Designing a nanobody against an acylphosphatase

The target is an acylphosphatase from unclassified Rickettsiales.

Target sequence: MIRKRRNLKCTIFGKVQGVGFRAWVRKNAIKKNIYGWVMNNENGTVELEANGNDYELEGFLDDLKKGSFFSTVKKVEYKYIKFRKLDNFKIVTN

Starting nanobody, numbered sequentially along the chain: DVQLQASGGGSVQAGGSLRLSCVASQNILSFQGMGWYRQVPGSQRERVALITNEVTIYAGSVEGRFTISRDNAKNSIYLQMNNLKPEDSAVYYCRAAGNPKYWGQGTQVTVSS

Predicted complex (target, then binder):
Amino acid sequence: MIRKRRNLKCTIFGKVQGVGFRAWVRKNAIKKNIYGWVMNNENGTVELEANGNDYELEGFLDDLKKGSFFSTVKKVEYKYIKFRKLDNFKIVTN
Amino acid sequence: DVQLQASGGGSVQAGGSLRLSCVASQNILSFQGMGWYRQVPGSQRERVALITNEVTIYAGSVEGRFTISRDNAKNSIYLQMNNLKPEDSAVYYCRAAGNPKYWGQGTQVTVSS
């Protein structure tokens, strides 16, 4: 069965900058065959766009809600957005 | 002392198009990225688009209507704005991302209904 790929936009609130969180996100995205990008926002949040199938994205969302050992994730705001092709998951500087 | 000069603003009716240009005084490949921000009086600047060597990023409110591009030979970035709406009216600023960050002077975009 071929699963359709979708795009997910997330904003992550909490203690998520300066603690290796973006690198942790990238590692988890690659493990789940997720394409896209992650970036620190100036307001202290982390923003990302992820492309994957429903199964991959659901697992990725669960990971984001738990966070890394050194982070504290208070909230994950997310929505599905229009599909677009994304490249290998990367960290973007704003 | 990096200079960013934005141009191409103006007045247009809703549904119309404009193309903004931003010329940098140095090689734009030396920046970590470049982008466009906009500001309505009384509000903070919001990121409209960002372009890096690896990715383009758009605000949700402009996705599908605006396209950022760059021309490395001309040290320039552009913002093609199609299907303009009155809520797109703002001063648009060019920005070089990284550390340090640089801002251009704004160019006014006015969209009338």

All structures and all gains or losses in binding described here are computed, and none has been checked by experiment.

The first step mutates the nanobody's Gln32 to Phe in CDR1 and Ile57 to Thr in CDR2. Predicted binding is much weaker than for the starting design, which remains the template, the best design so far. Gln32 lies against target Thr93, and Ile57 against target Trp37 and Met39, but the mutant has no reliable placement. Threonine offers less nonpolar surface than isoleucine, which may matter, though Phe32 could also be responsible.

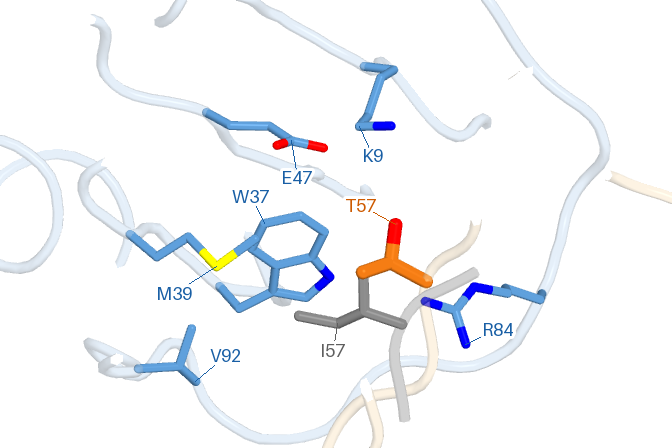
Ile57 to Thr near target Trp37 and Met39, with the old side chain gray, the new one orange and target residues blue. Each close-up shows one of several predicted models, with close polar atoms joined by dashes; only those that persist from model to model count as bonds in the text.

The next step changes Arg95 to Lys in CDR3, and predicted binding is essentially unchanged. Both side chains are positive and form a salt bridge with target Glu42, so lysine appears to be an adequate substitute here. The nanobody's Ala97 also picks up a contact with target Asn94. The template keeps arginine.

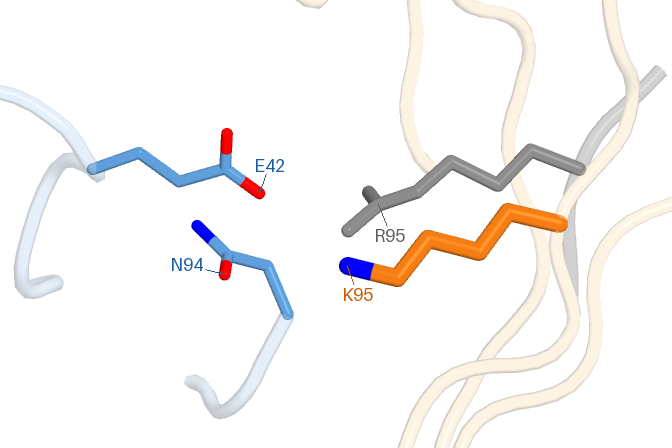
Arg95 to Lys, with target Glu42 and Asn94.

With Arg95 to Leu and Gly98 to Tyr, both in CDR3, the modelled interaction gets far weaker. No dependable complex emerges. Leucine cannot form the salt bridge with target Glu42, while tyrosine adds a large ring where glycine had no steady target contact. Either could be costly, and neither is kept.

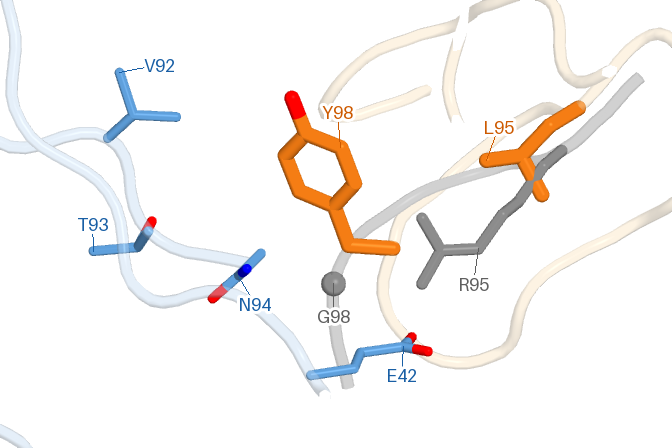
Arg95 to Leu and Gly98 to Tyr, with target Glu42, Thr93 and Asn94.

Now Gly33 goes to Thr in CDR1 and Val55 to Met in CDR2. Predicted binding is improved. Glycine made no lasting contact, whereas Thr33 hydrogen-bonds to the backbone of target Thr93. Position 55 trades target Val92 for Trp37 and Lys90, and the nanobody's Ala97 settles against target Asn94. The new hydrogen bond is a plausible source of the gain, but this step cannot separate the mutations. Both enter the template.

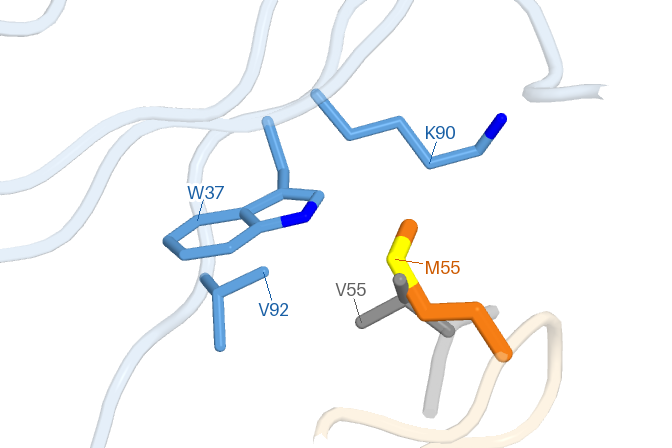
Val55 to Met, with target Trp37, Lys90 and Val92.

Pairing Arg95 to Lys with Ala97 to His reduces predicted binding. Histidine keeps alanine's contact with target Asn94, but Lys95 now only grazes target Glu42, and the salt bridge is gone. Since lysine was tolerated on the earlier template, the bulkier neighbor may be disturbing it. The pair is dropped.

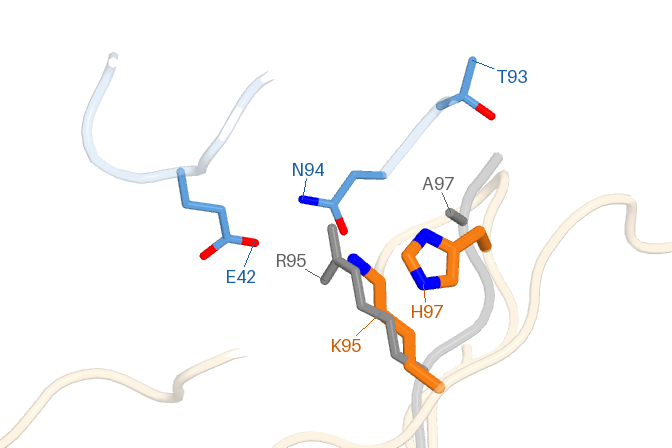
Arg95 to Lys and Ala97 to His, with target Glu42, Thr93 and Asn94.

The following step makes three mutations in CDR2: Leu50 to Pro, Glu54 to Asp and Ile57 to Gly. Predicted binding is much weaker, with no trustworthy arrangement of the two proteins. In the template, Leu50 meets target Met39, Glu54 meets Lys90, and Ile57 meets Trp37 and Val92. All three replacements shorten or remove a contacting side chain, and proline and glycine also alter backbone preferences. The template stays as it is.

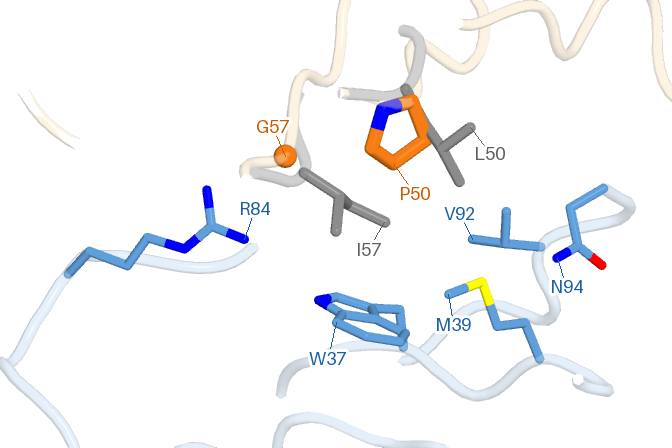
Leu50 to Pro and Ile57 to Gly, overlaid on the template's pose, with target Trp37, Met39 and Val92.

Ile57 to Met, made alone, weakens the modelled interaction and is not adopted. Methionine still reaches target Trp37 and Val92, but the nanobody's Glu54 leaves target Lys90 and comes close to target Asp87, another negative residue. This suggests that being hydrophobic is not sufficient at position 57. The compact, branched isoleucine may hold the loop in a way that flexible methionine does not.

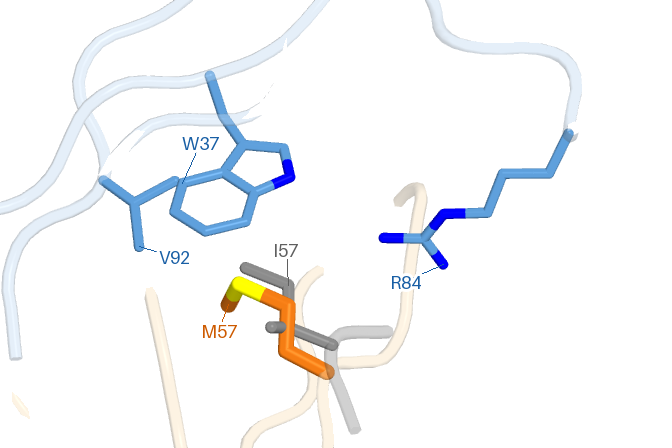
Ile57 to Met, with target Trp37, Arg84 and Val92.

When Ile57 goes to Trp and Arg95 to Ile, predicted binding falls sharply. The mutant cannot be placed with confidence and is set aside. Tryptophan may be too large for the space beside target Trp37 and Val92, and isoleucine at position 95 has no charge to offer target Glu42.

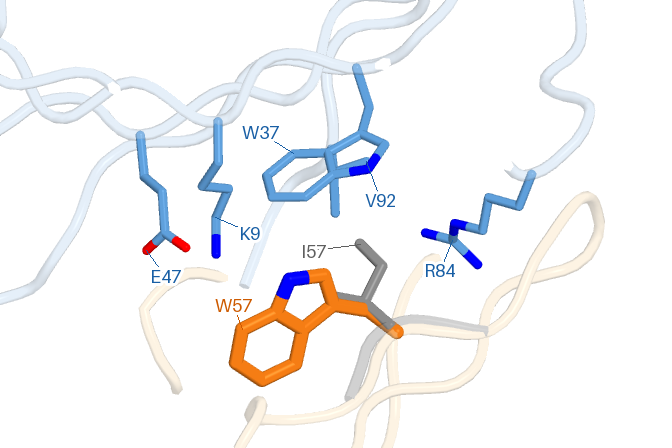
Ile57 to Trp, overlaid on the template's pose, with target Trp37, Glu47 and Val92.

Another CDR2 step combines Leu50 to Ile, Thr56 to Val and Ile57 to Tyr. The modelled interaction gets much weaker, so none is retained. Ile50 only brushes target Met39 and Asn94, where leucine sat firmly against Met39. Val56 preserves the backbone hydrogen bond to target Arg84. Tyr57 keeps Trp37, gives up Val92, reaches Met39 and hydrogen-bonds to target Glu47, while the nanobody's Glu54 comes against target Asp87. Poorer fit at position 50 and neighboring negative charges may outweigh the new hydrogen bond.

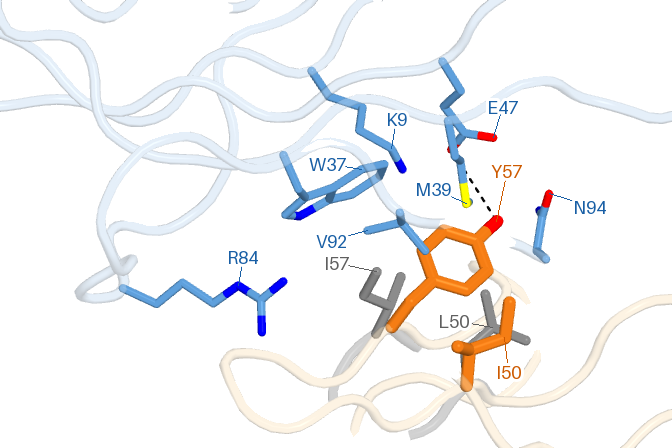
Leu50 to Ile and Ile57 to Tyr, with target Trp37, Met39, Glu47 and Val92.

Predicted binding is reduced by the next pair, Gln32 to Leu and Thr56 to Ile. Gln32 both touches and hydrogen-bonds to target Thr93, whereas leucine, which lacks the amide, makes no steady contact. Ile56 maintains the backbone bond to target Arg84. The visible loss is at position 32, although the extra bulk at 56 may contribute. The template is unaltered.

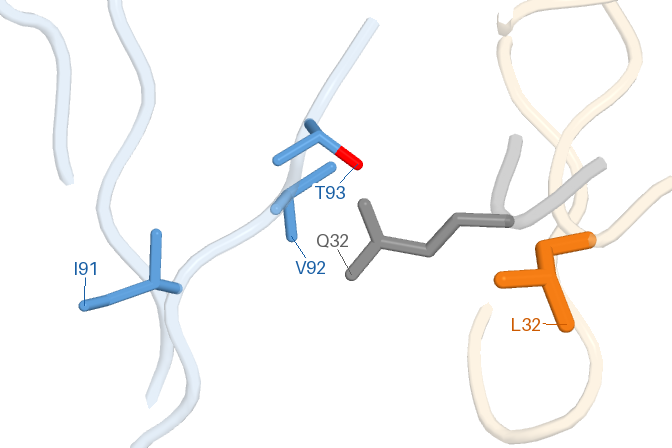
Gln32 to Leu, with target Ile91, Val92 and Thr93.

A single mutation, Met55 to Asp, makes predicted binding far weaker and is discarded. Methionine rests on target Trp37 and Lys90, but the aspartate mutant finds no convincing pose. Despite the nearby lysine, a short, negative side chain seems poorly suited to covering a tryptophan ring, and target Asp87 may repel it.

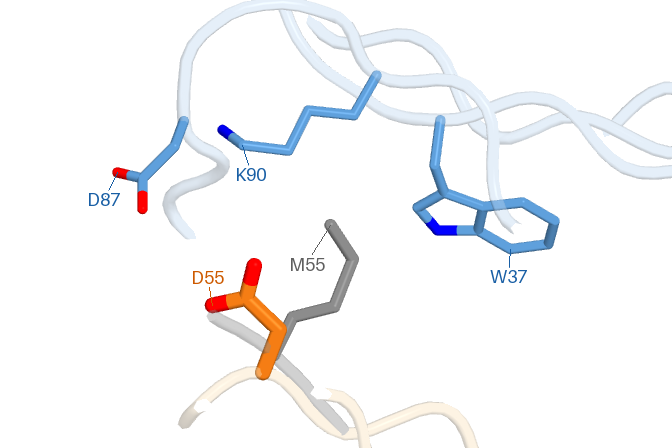
Met55 to Asp, overlaid on the template's pose, with target Trp37, Asp87 and Lys90.

With Ile57 to Thr and Arg95 to Glu, the modelled interaction again gets much weaker. The placement is too uncertain to give contacts, and the template stands. Threonine brings a polar group to the site beside target Trp37 and Val92, and glutamate reverses the charge that paired with target Glu42. Both are plausible liabilities.

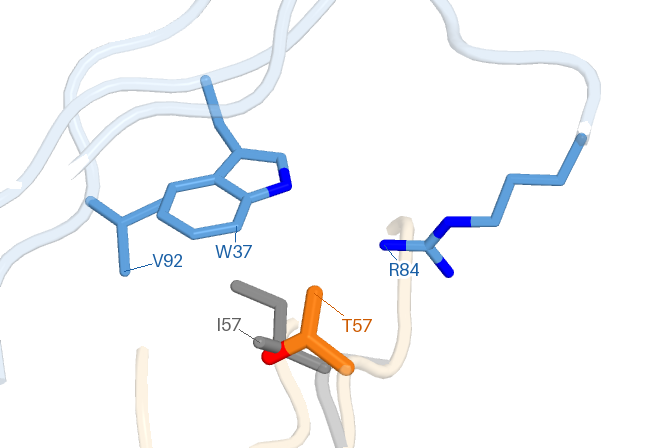
Ile57 to Thr, overlaid on the template's pose, with target Trp37, Arg84 and Val92.

Changing Lys101 to Asn in CDR3 leaves predicted binding weaker. Lysine makes only a glancing contact with target Asn94, and asparagine makes no steady one. Elsewhere in the nanobody, Gln32 loses its hydrogen bond to target Thr93 and Ala97 leaves target Asn94, although Thr56 gains a hydrogen bond to target Arg84. A peripheral residue can apparently influence how its neighbors sit. Lys101 stays.

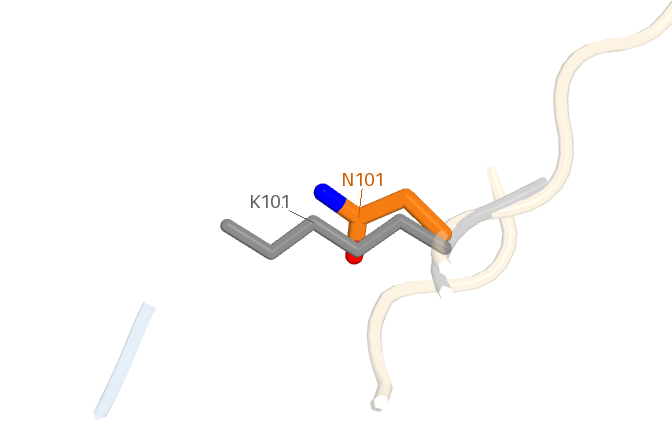
Lys101 to Asn, with the template overlaid on the new pose and no target residue near enough to draw.

One step touches all three CDRs, with Phe31 to Leu, Thr56 to Ala and Ala97 to Pro. The modelled interaction gets stronger. Position 31 has no steady target contact before or after, Ala56 keeps the backbone bond to target Arg84, and Pro97 gives up alanine's contact with target Asn94. The nanobody's Leu50 gains a contact with Asn94, but Gln32 loses its hydrogen bond to target Thr93 and framework Arg47 leaves target Met39. These contacts do not explain the gain, and no single mutation can be credited. All three join the template.

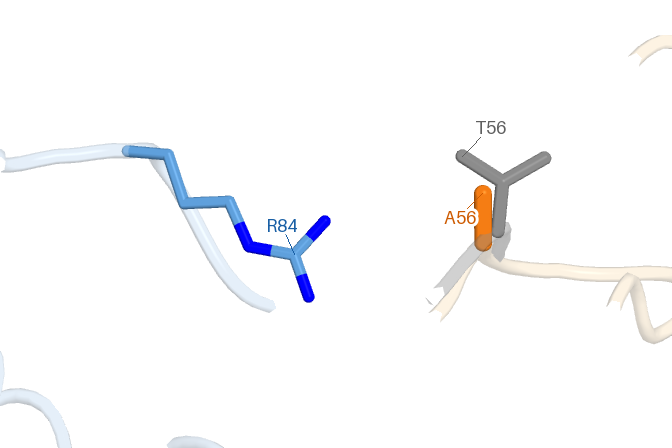
Thr56 to Ala, with target Arg84.

Met55 to Val restores the starting residue, and predicted binding is stronger. Valine stays against target Trp37 and gives up methionine's contact with Lys90, so a compact fit may matter more than reach. This also suggests that Thr33 drove the earlier gain when it arrived with Met55, although the surrounding sequence has since changed. Val55 is carried forward.

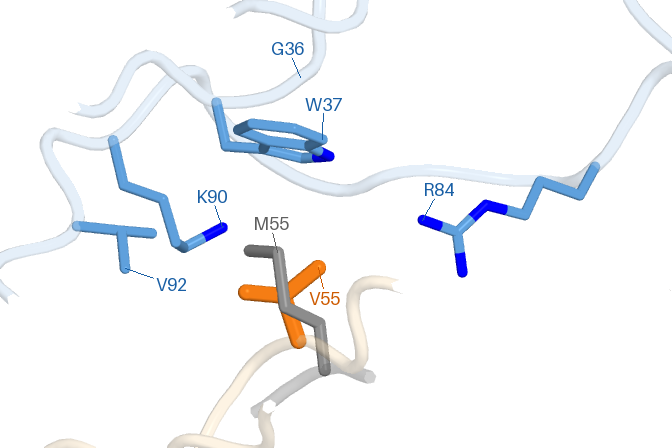
Met55 to Val, with target Trp37, Lys90 and Val92.

Ile57 to Glu, on its own, greatly reduces predicted binding. No well-defined complex remains. The mutation puts a charge where isoleucine covers target Trp37 and Val92, and burying a carboxylate there, near target Glu47, is probably costly. The template keeps isoleucine.

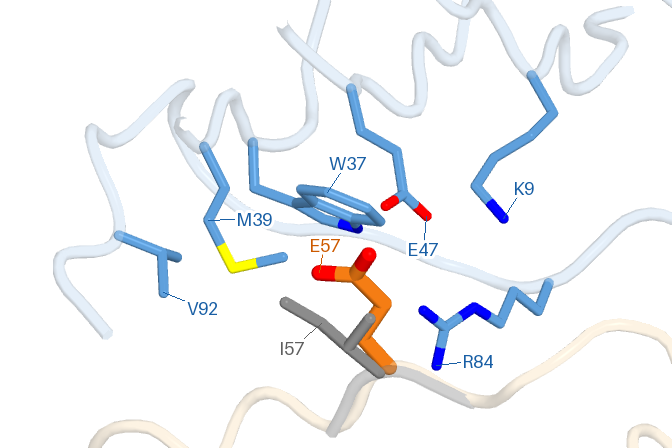
Ile57 to Glu, overlaid on the template's pose, with target Trp37, Glu47 and Val92.

Together, Leu50 to Met, Ile57 to Tyr and Arg95 to Tyr give weaker predicted binding. The nanobody adopts a different pose. Position 50 moves from target Met39 and Asn94 to Glu42 and Asn43, and position 57 from target Trp37 and Val92 to Asn43. Arg95, which in this template hydrogen-bonds to target Asn94, gives way to a tyrosine that just skims target Met39 and Asn41. The new contacts apparently do not make up for the old ones, and the mutations are left behind.

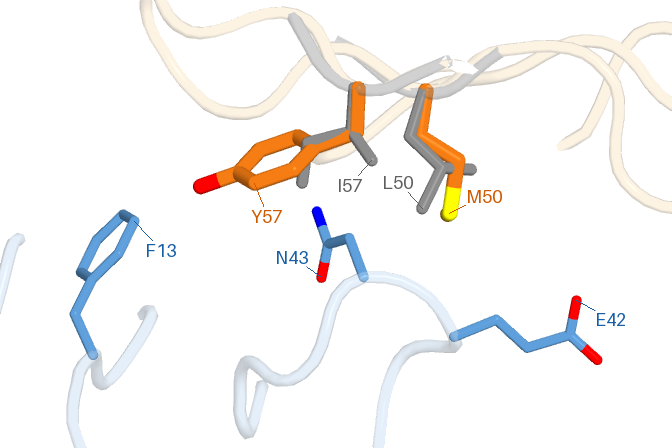
Leu50 to Met and Ile57 to Tyr, with the template overlaid on the new pose, near target Phe13, Glu42 and Asn43.

With Val55 to Pro, the modelled interaction gets far weaker. Proline still touches target Trp37 and adds Leu86. However, the nanobody's Glu54 swaps its packing against target Lys90 for a backbone hydrogen bond to it, and approaches the negative target Asp87. Proline's constrained backbone probably reshapes the loop unfavorably, so valine is retained.

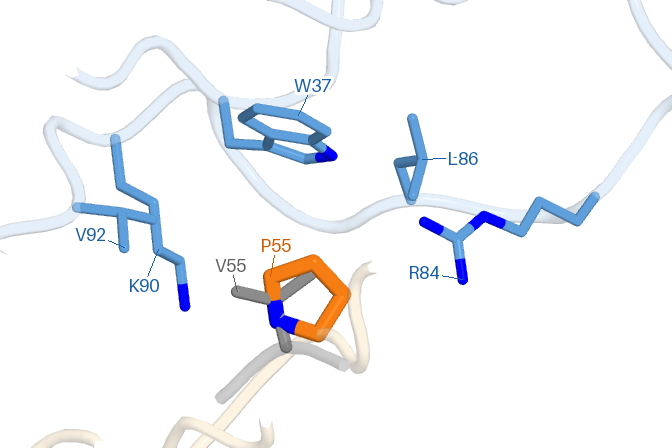
Val55 to Pro, with target Trp37, Leu86 and Lys90.

The best design overall is the template reached when valine returns to position 55. It differs from the start by Phe31 to Leu, Gly33 to Thr, Thr56 to Ala and Ala97 to Pro. Its predicted binding is much stronger than that of the starting design, and its interface is modelled with moderate confidence.

Final nanobody: DVQLQASGGGSVQAGGSLRLSCVASQNILSLQTMGWYRQVPGSQRERVALITNEVAIYAGSVEGRFTISRDNAKNSIYLQMNNLKPEDSAVYYCRAPGNPKYWGQGTQVTVSS

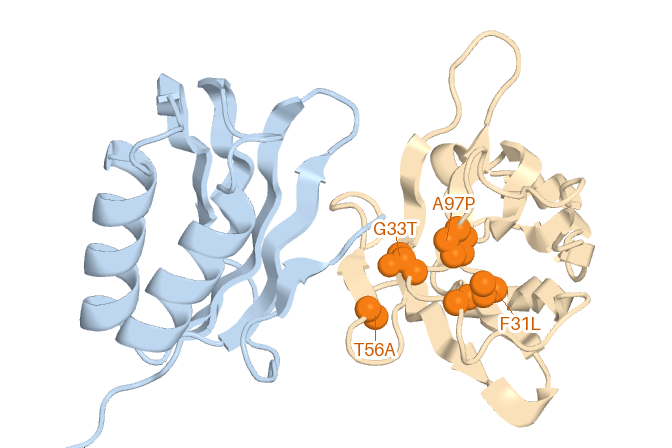
The whole final complex, with the target pale blue, the nanobody pale orange and side chains that differ from the start as orange spheres.

For this target, the predictions favor a hydrophobic core of modest-sized side chains over the strand residues Trp37, Met39 and Val92. The nanobody supplies Leu50 against Met39, Val55 against Trp37, and Ile57 against Trp37 and Val92. Position 57 looks especially demanding, since every variant that replaces its isoleucine has weaker predicted binding, though only methionine and glutamate are tested alone. Position 56 bonds to target Arg84 through its backbone, and alanine suffices.

Around that core, the predictions favor polar partners. The nanobody's Thr33 hydrogen-bonds to the backbone of target Thr93, and its framework Tyr37 and CDR3 Arg95 hydrogen-bond to target Asn94. Its Arg47 forms a salt bridge with target Glu47 and a hydrogen bond to target Asn41, while its Glu54 rests on target Lys90. A long, positive side chain appears preferable at position 95, and Lys101 is worth keeping. The predictions disfavor acidic residues at 55 or 57, proline at 55, and changes that bring Glu54 toward target Asp87. Large rings at 57 also fare poorly, though they appear only alongside other mutations.